Client: Which part of the target does this binder cover? The target is a DUF4144 family protein from an unclassified Pseudoalteromonas, and the binder is an 89-residue minibinder.
Target sequence: MAKKPYPRLLVLDQSIEFIDSEETFNDSLHGLDEATKRDTFYILEDGQCFDLAGNKVTTLGMAELTALVQQQLIAEGQCCVSKLQLQDVSQAFSLLSEWA
Starting binder sequence: SKMLALALRILRTLEALFEAVAGRMSEEDRARIRQLFREFEALIAATQGLSPQEQFRAYYTKLLQFRRVFRRAGLREEFREATYSIFDN

Here is the predicted structure of the unmutated complex.
């Protein structure tokens, strides 16, 4: 079945980024070495996770996802995010899309 | 080292880009870019002694932070054109 391919969240090392198009997705991966690509995955709006080859991988727990989003918002200059606790995946999309 | 050379190439590239386009950015975005430069210089110093893979991931991740600022400023293509050759793809 066709899945809506965008938006998605790209998880690269300890960063997480809102991606709204294939062009932006490819830009975020340009120049990345193969070892790092093997550890990279993306998250669809339903919370399912896939590696860059398109294989389904284990979904993130909400604590893990919260930590990634907190770290990214801090890196973007947001303060006072240490109390953030995501209730669902859609909150991650909402918070990260503000700057897309 | 190879990773230090990469980090310095990224830094020089971004400094040249910023100098060329700063007038098209908001003051908020310019201030963020200047902070990112300070963070990157500190990151280069802090990552000496780590493995090449750890250094690469740190520098690549920092580059992505710069990209988000240029992208929200409407300078996506300028950033892409300036940085595309950094990784020899």
């Amino acid at each position: 079945m066709a899945k809506k391919p965008y938006p998605r969240l790209l998880v690269l090392d300890q960063s997480i980024e809102f991606i709204d198009s294939e062009e932006t997705f490819n830009d975020s991966l340009h120049g990345l070495d193969e070892a790092t690509k093997r550890d990279t995955f993306y998250i669809l709006e339903d919370g399912q996770c896939f590696d860059l080859a398109g294989n389904k991988v284990t979904t993130l727990g909400m604590a893990e996802l919260t930590a990634l989003v907190q770290q990214q918002l801090i890196a973007e200059g947001q303060c006072c995010v240490s109390k953030l606790q995501l209730q669902d995946v859609s909150q991650a999309f909402s918070l990260l899309s503000e700057w897309a | 080292s190879k990773m230090l050379a990469l980090a310095l190439r990224i830094l020089r590239t971004l400094e040249a880009l910023f100098e060329a386009v700063a007038g098209r950015m908001s003051e908020e975005d310019r201030a963020r870019i200047r902070q990112l430069f300070r963070e990157f210089e500190a990151l280069i110093a802090a990552t000496q002694g780590l493995s090449p893979q750890e250094q690469f991931r740190a520098y690549y991740t920092k580059l992505l932070q710069f990209r988000r600022v240029f992208r929200r400023a409407g300078l996506r293509e300028e950033f892409r054109e300036a940085t595309y050759s950094i990784f020899d793809n």

Consultant: It covers a largely acidic face built from helices, strands and loops. The target's D13, E17, E23, D27, D39 and E76 supply negative charge, while L12, L32 and W99 offer greasy patches, and the S28 to L32 stretch exposes backbone. The binder answers mainly with helices 3 and 4: R57, R67, R68, R71 and R80 form salt bridges, F56 sits against L32 and D33, and Y60 reaches the backbone of S28 and H30. Poses and binding effects alike are predictions, obtained by modelling each interface and scoring it, not by measuring anything. The starting design is the first running best, and each round is compared with the running best of the moment.

Client: Is R57W together with R67E tolerated without loss of affinity?

Consultant: No, affinity is predicted to be lost, and the running best stays. Both residues are on helix 3. R57 bridges the target's D13 and D39 and hydrogen-bonds T36; R67 bridges E17 and hydrogen-bonds S28. The model settles on no reliable pose for the variant, so its new contacts can't be read. A likely reason is that two positive charges leave an acidic surface, but the mutations come together and their shares can't be separated.

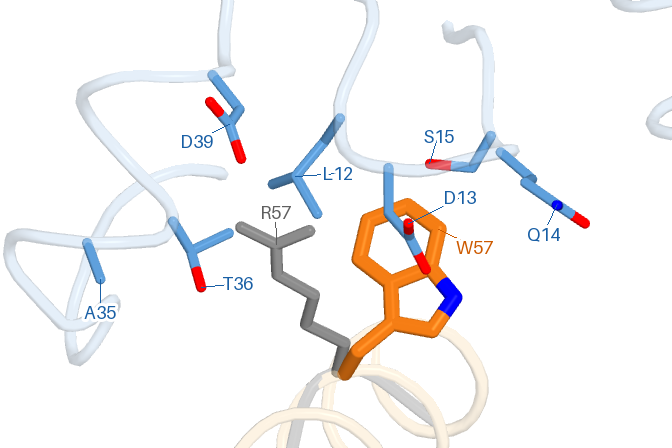
R57W beside the target's D13, T36 and D39, with the old side chain in gray, the new one in orange and the target's residues in blue. The close-ups each come from a single predicted structure, whose polar contacts are dashed; some don't hold up in repeat predictions, and the text doesn't count them.

Client: If the binder carried R67E and E77D, would its binding to the target get stronger?

Consultant: No, it would weaken instead, by a large margin in the predictions, so this pair is dropped. R67 is again the arginine facing E17 and S28. E77, on helix 4, already sits near the target's E23, like charge beside like charge, and aspartate keeps that charge. With no dependable pose, the inference rests on chemistry: a glutamate at 67 would probably repel E17. The round doesn't isolate either mutation.

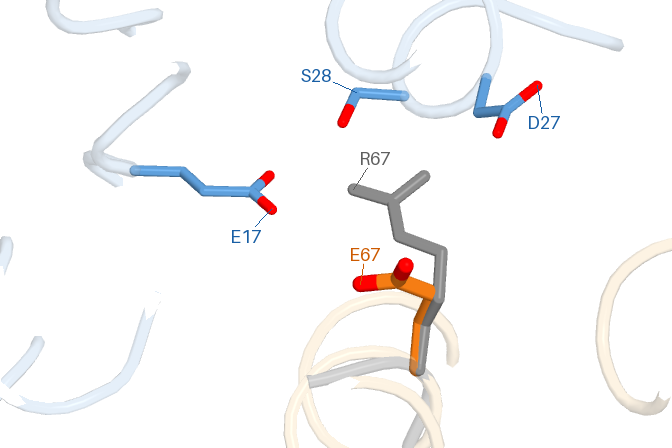
R67E near the target's E17, D27 and S28.

Client: Would F56R be considered an affinity-maturing change?

Consultant: No, predicted affinity stays about flat, and the running best is unchanged. F56, on helix 3, lies against the target's L32 and D33. R56 gives that up for a faint contact with G31, while the binder's D88 gains a hydrogen bond to H30. Perhaps the new bond offsets the lost packing; either way, the aromatic ring looks dispensable here.

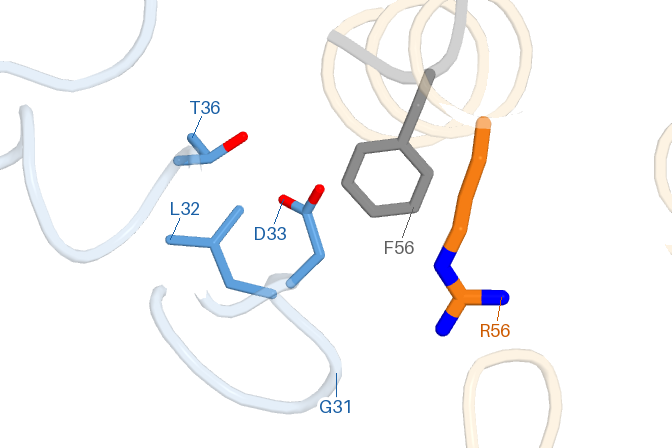
F56R by the target's G31, L32 and D33.

Client: Assess whether S85N damages binding to the target.

Consultant: It does; binding is predicted to suffer, and the mutation isn't carried forward. S85 is on helix 4 and has no steady contact with the target, and the variant yields no trustworthy pose. The contacts therefore don't explain the loss.

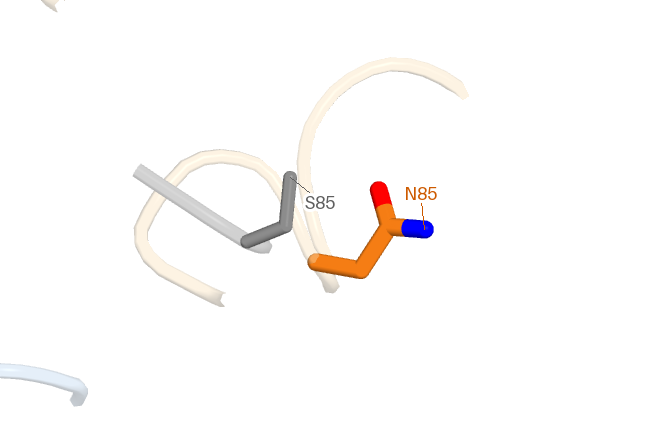
S85N on the binder, with no target residue close enough to be drawn.

Client: Is the pair R67Y and R68E tolerated without loss of affinity?

Consultant: No, a large loss of affinity is predicted, and the running best stands. R67 holds E17 and S28, and its neighbour R68 lies along the target's E76 and bridges it. The variant's pose is too uncertain to read. Turning R68 into an acid probably sets like charges against each other at E76, but R67Y changes at the same time, so neither mutation can be blamed alone.

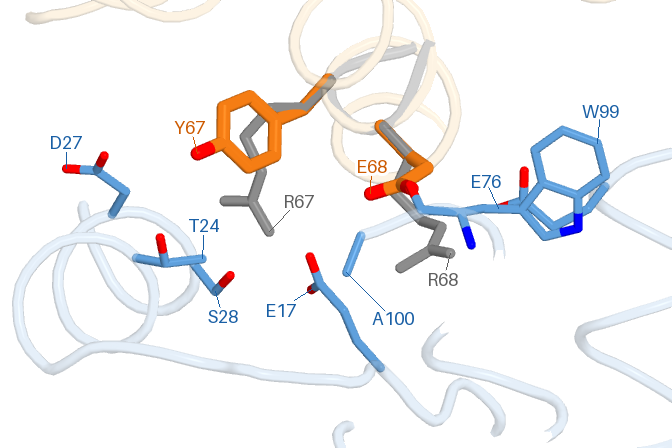
R67Y and R68E near the target's E17, S28, E76 and W99.

Client: If the binder carried R72L, would its binding get stronger?

Consultant: No, it would weaken, according to the predictions, and R72 stays. This helix 3 arginine only grazes the target's W99. The variant has no reliable pose, and so slight a starting contact doesn't account for the loss.

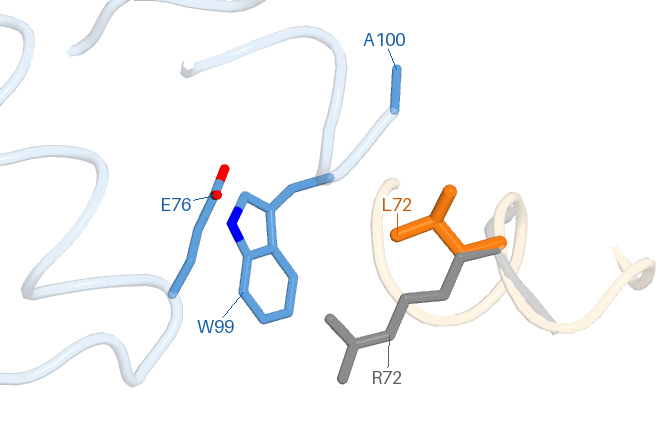
R72L near the target's E76, W99 and A100.

Client: Would R67K, on its own, be considered an affinity-maturing change?

Consultant: No, it is predicted to erode affinity, and the running best keeps R67. Lysine preserves the positive charge facing E17, yet the model finds no convincing pose. Charge alone, then, is apparently not enough at this position. Arginine's larger, flatter head group also lies along S28, and lysine may not replace that.

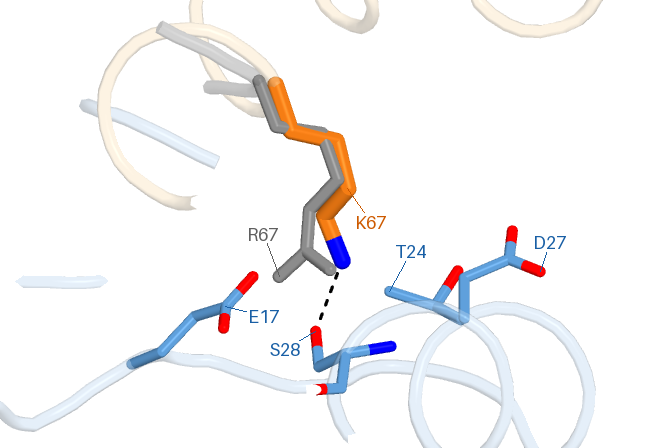
R67K near the target's E17, T24, D27 and S28.

Client: Assess whether R76V damages binding to the target.

Consultant: It doesn't; binding is predicted to be about as stable as before, though with no gain to carry forward. R76, on helix 4, hydrogen-bonds the target's T24. Valine can't form that bond and makes no steady contact, so the bond probably contributes little in this version of the binder.

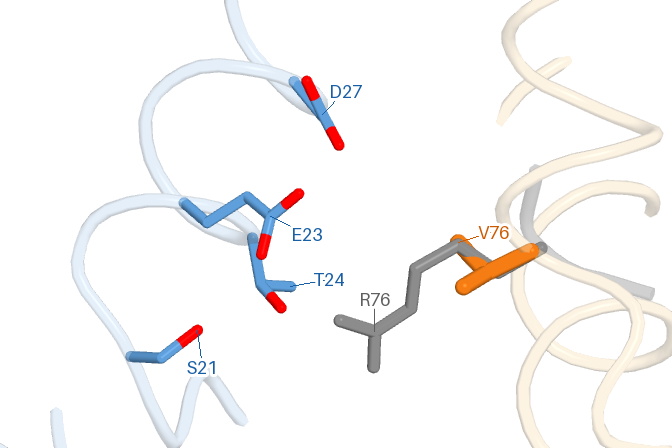
R76V near the target's E23, T24 and D27.

Client: Is L63K tolerated without loss of affinity?

Consultant: Yes, and affinity is even predicted to improve, so K63 enters the running best. L63 is on helix 3 and has no steady contact with the target; K63 just brushes H30. Elsewhere, D88 gains a hydrogen bond to H30, but R57 loses its contacts with D13. That mixed ledger doesn't explain the gain. One possibility is that a charged side chain suits this mostly open position better than a greasy one.

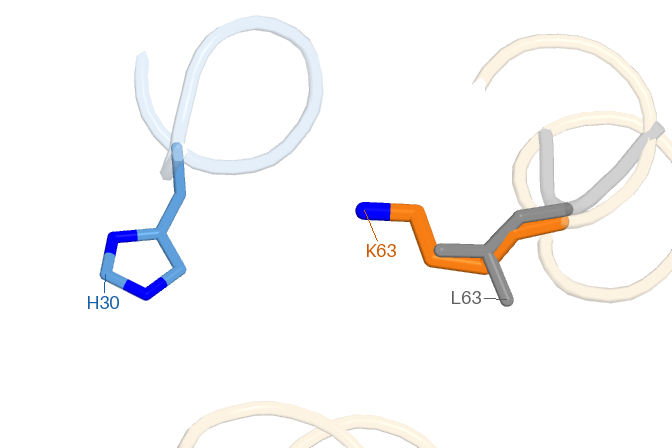
L63K beside the target's H30.

Client: With K63 in place, would R32M make binding stronger?

Consultant: No, binding is predicted to stay about the same, and R32 is kept. From helix 2, R32 hydrogen-bonds the backbone of the target's A75 and lies against E76. M32 loses the bond but still covers E76. T61 also gains a hydrogen bond to D13, and R71 one to the backbone of F18, which may help balance the loss.

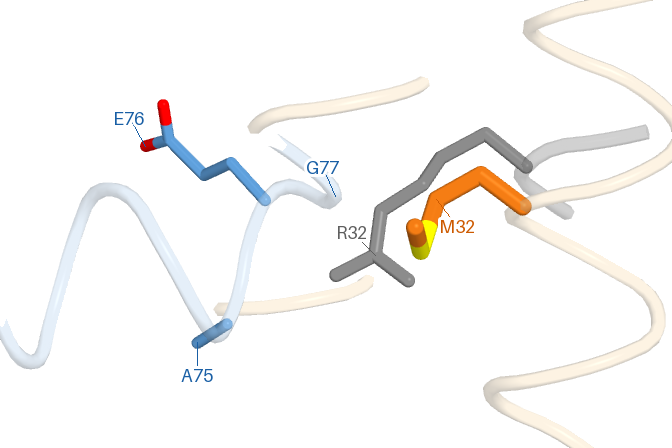
R32M near the target's A75, E76 and G77.

Client: Would T61V with R67F be considered an affinity-maturing change?

Consultant: Yes, the pair is predicted to mature affinity by a large step, and both mutations join K63 in the running best. On helix 3, V61 keeps the same light contacts as T61, with L12, D13 and S15. At 67 the salt bridge to E17 and the hydrogen bond to S28 disappear, and F67 instead rests against the target's T24 and D27. Y84 also shifts, trading a hydrogen bond to H30 for one to D27. The new packing by F67 is a plausible source of the gain, but the pair was never split, so V61 may contribute too.

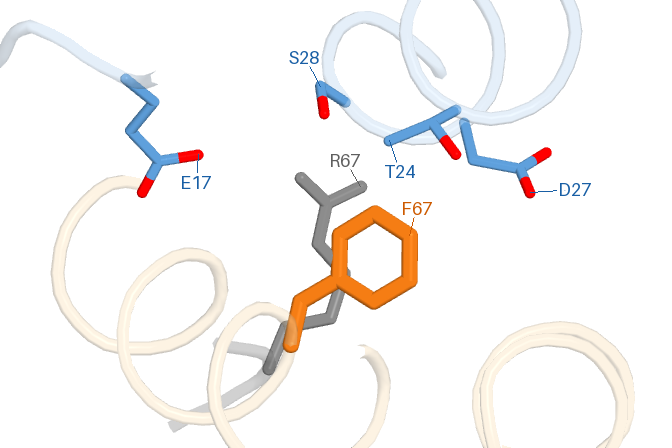
R67F near the target's E17, T24, D27 and S28.

Client: Assess whether R57S plus Y60F damages binding to the target.

Consultant: It does; binding is predicted to suffer badly, and the running best keeps both original residues. At this stage R57 hydrogen-bonds T36 and packs on it. Y60 lies against L12 and L32, and its side chain hydrogen-bonds the backbone of S28, L29 and H30. No reliable pose emerges for the variant. Phenylalanine lacks the hydroxyl needed for those bonds, and serine is short and uncharged, so either change could hurt; the round can't say which matters more.

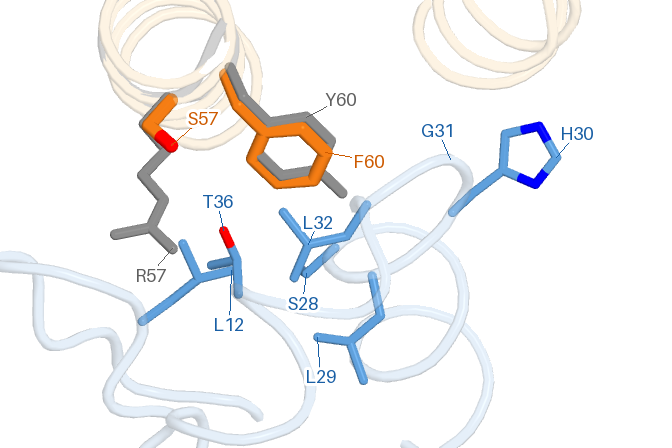
R57S and Y60F near the target's L12, S28, H30, L32 and T36.

Client: Is F87M tolerated without loss of affinity?

Consultant: Yes, and predicted affinity improves, so M87 joins K63, V61 and F67. F87 sits on helix 4 against the target's G31, whereas M87 touches H30 and G31 only lightly. Away from the mutation, R57 regains its salt bridge with D13, while Y84 loses its packing on D27. The recovered bridge may help, but the local contact is weaker, so the contacts explain the gain only in part.

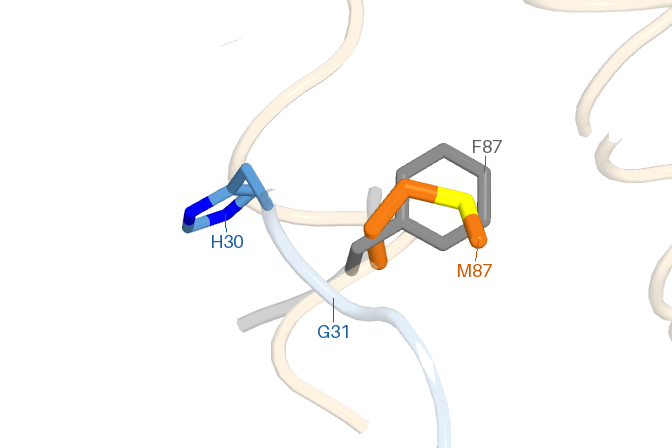
F87M beside the target's H30 and G31.

Client: If the running best now carried R68Y, would its binding get stronger?

Consultant: No, it would weaken greatly, the predictions say, and R68 stays. R68 bridges the target's E76 and lies against E17 and W99. Y68 still packs on E76 and W99, and even hydrogen-bonds the backbone of W99, but the salt bridge is gone. R32 loses its bridge to E76 as well, and R80 its bridge to E23. The likely reason is lost charge pairing, which the new tyrosine contacts don't make up for.

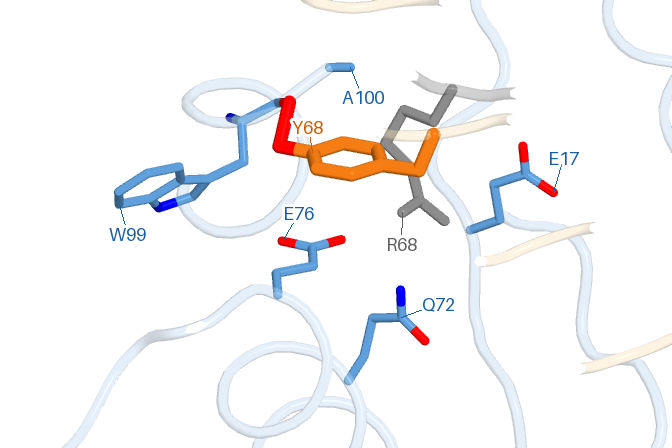
R68Y near the target's E17, Q72, E76 and W99.

Client: Would Y84K be considered an affinity-maturing change?

Consultant: No, it is predicted to erode affinity, so Y84 remains. On helix 4, Y84 hydrogen-bonds the target's D27, packs on H30 and forms a backbone hydrogen bond with H30. K84 keeps only a light touch on H30, although M87 now packs on G31. Lysine could in principle pair with D27, but no such bridge appears; the lost aromatic packing and hydrogen bonds probably weigh more.

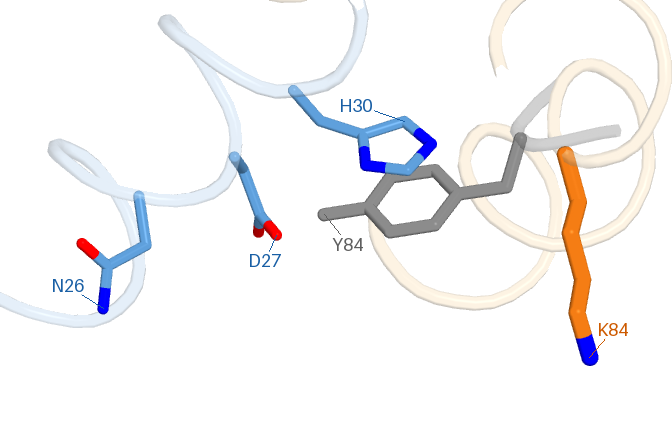
Y84K near the target's N26, D27 and H30.

Client: Assess whether F56N damages binding to the target.

Consultant: It does; binding is predicted to suffer, and F56 is kept. N56 gains a hydrogen bond to the target's D33 but gives up the packing on L32 and D33. A short polar side chain probably covers too little here. F56R also lost that packing and came out level, but in the starting design, so the two results aren't directly comparable.

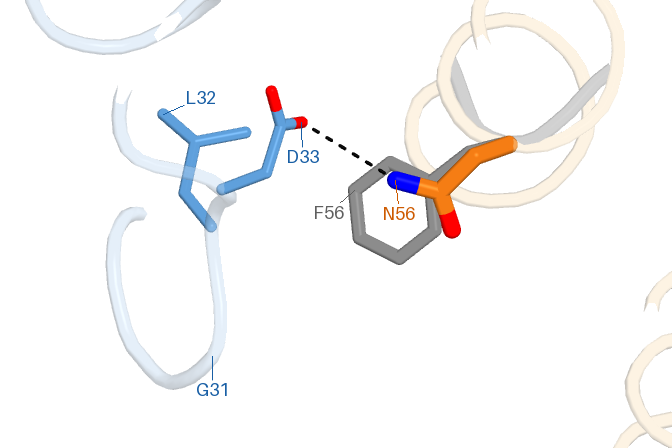
F56N near the target's G31, L32 and D33.

Client: Is L64F tolerated without loss of affinity?

Consultant: No, a large loss of affinity is predicted, and L64 stays. This helix 3 leucine packs on the target's S28. The variant gives no dependable pose, so the cause isn't visible; the bulkier ring may simply not fit where leucine does.

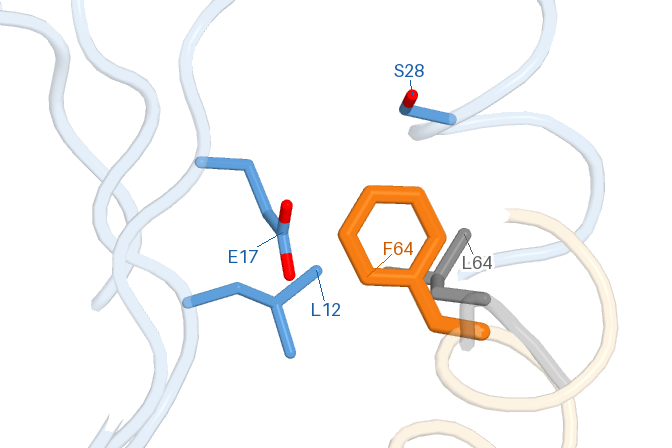
L64F near the target's L12, E17 and S28.

Client: If the binder carried K63F, would its binding get stronger?

Consultant: No, it would weaken sharply in the predictions, and K63 is retained. K63 merely skims the target's H30, and no reliable pose shows what F63 does. Together with the earlier gain from L63K, this suggests that position 63 prefers a charged side chain to a greasy one.

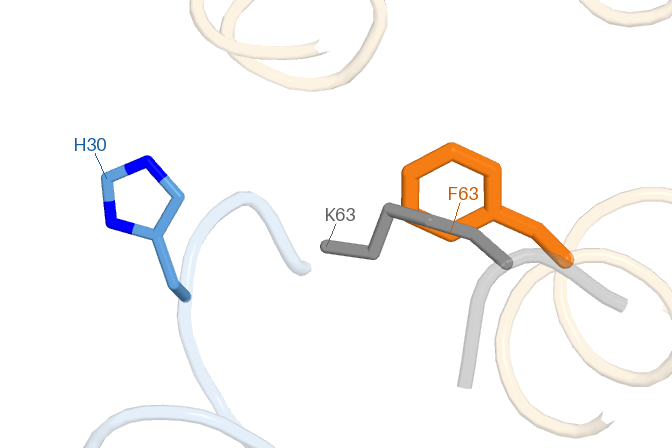
K63F beside the target's H30.

Client: Would R57E be considered an affinity-maturing change?

Consultant: No, it is predicted to erode affinity severely, and R57 stays. R57 bridges the target's D13 and D39 and holds T36. With E57 the modelled binder takes up a different pose, in which E57 hydrogen-bonds Q91. Reversing the charge probably sets it against D13 and D39, which would disfavor the original placement.

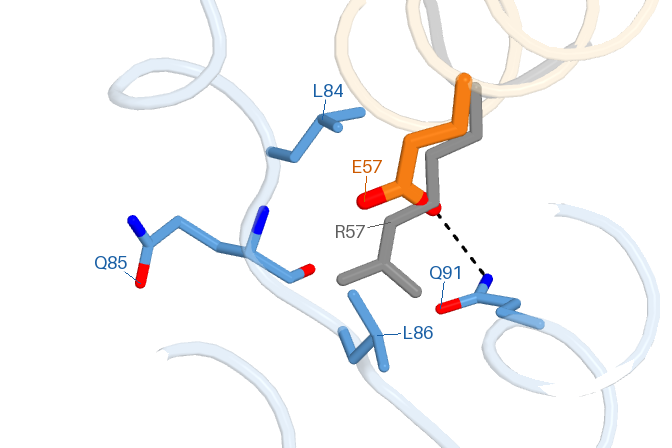
R57E in its new pose near the target's L84, Q85, L86 and Q91.

Client: Which design stands as the overall best?

Consultant: The one carrying T61V, L63K, R67F and F87M, predicted to bind far better than the starting design. Whether it really binds is unknown.
Final binder sequence: SKMLALALRILRTLEALFEAVAGRMSEEDRARIRQLFREFEALIAATQGLSPQEQFRAYYVKKLQFFRVFRRAGLREEFREATYSIMDN

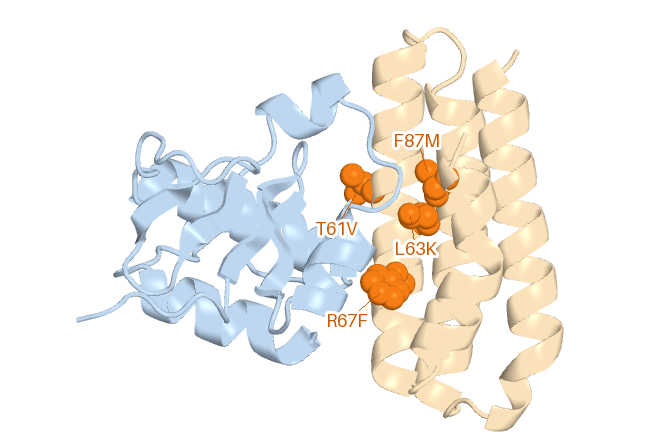
The whole final complex, with the target in pale blue, the binder in pale orange and the side chains that differ from the start as orange spheres.

Client: What does this target want from a binder?

Consultant: Above all, the predictions favor positive charge where the target is acidic. Arginine at 57 serves D13, D39 and T36; glutamate there fares far worse, and tryptophan or serine also lose, though only in pairs. Arginine at 68 serves E76, and tyrosine can't stand in for it. R71 and R80 form similar bridges to E17, E23 and D27, but neither was varied.

Position 67 is the exception. Phenylalanine, alongside V61, is favored over arginine, lysine falls short, and glutamate appears only in losing pairs.

Around S28 to L32, the predictions favor tyrosines that combine a ring with hydrogen bonding: Y84 clearly over lysine, Y60 more tentatively, since it changed only alongside R57. Leucine suits 64 and phenylalanine does not. Position 63 favors lysine over leucine or phenylalanine, and 87 favors methionine over phenylalanine.

Some positions look more forgiving. R32M, R76V and F56R each came out about level, but in earlier versions of the binder, and asparagine at 56 loses. What to avoid is acidic side chains facing the acidic patch, extra bulk at 64, and trading away the arginines at 57 and 68.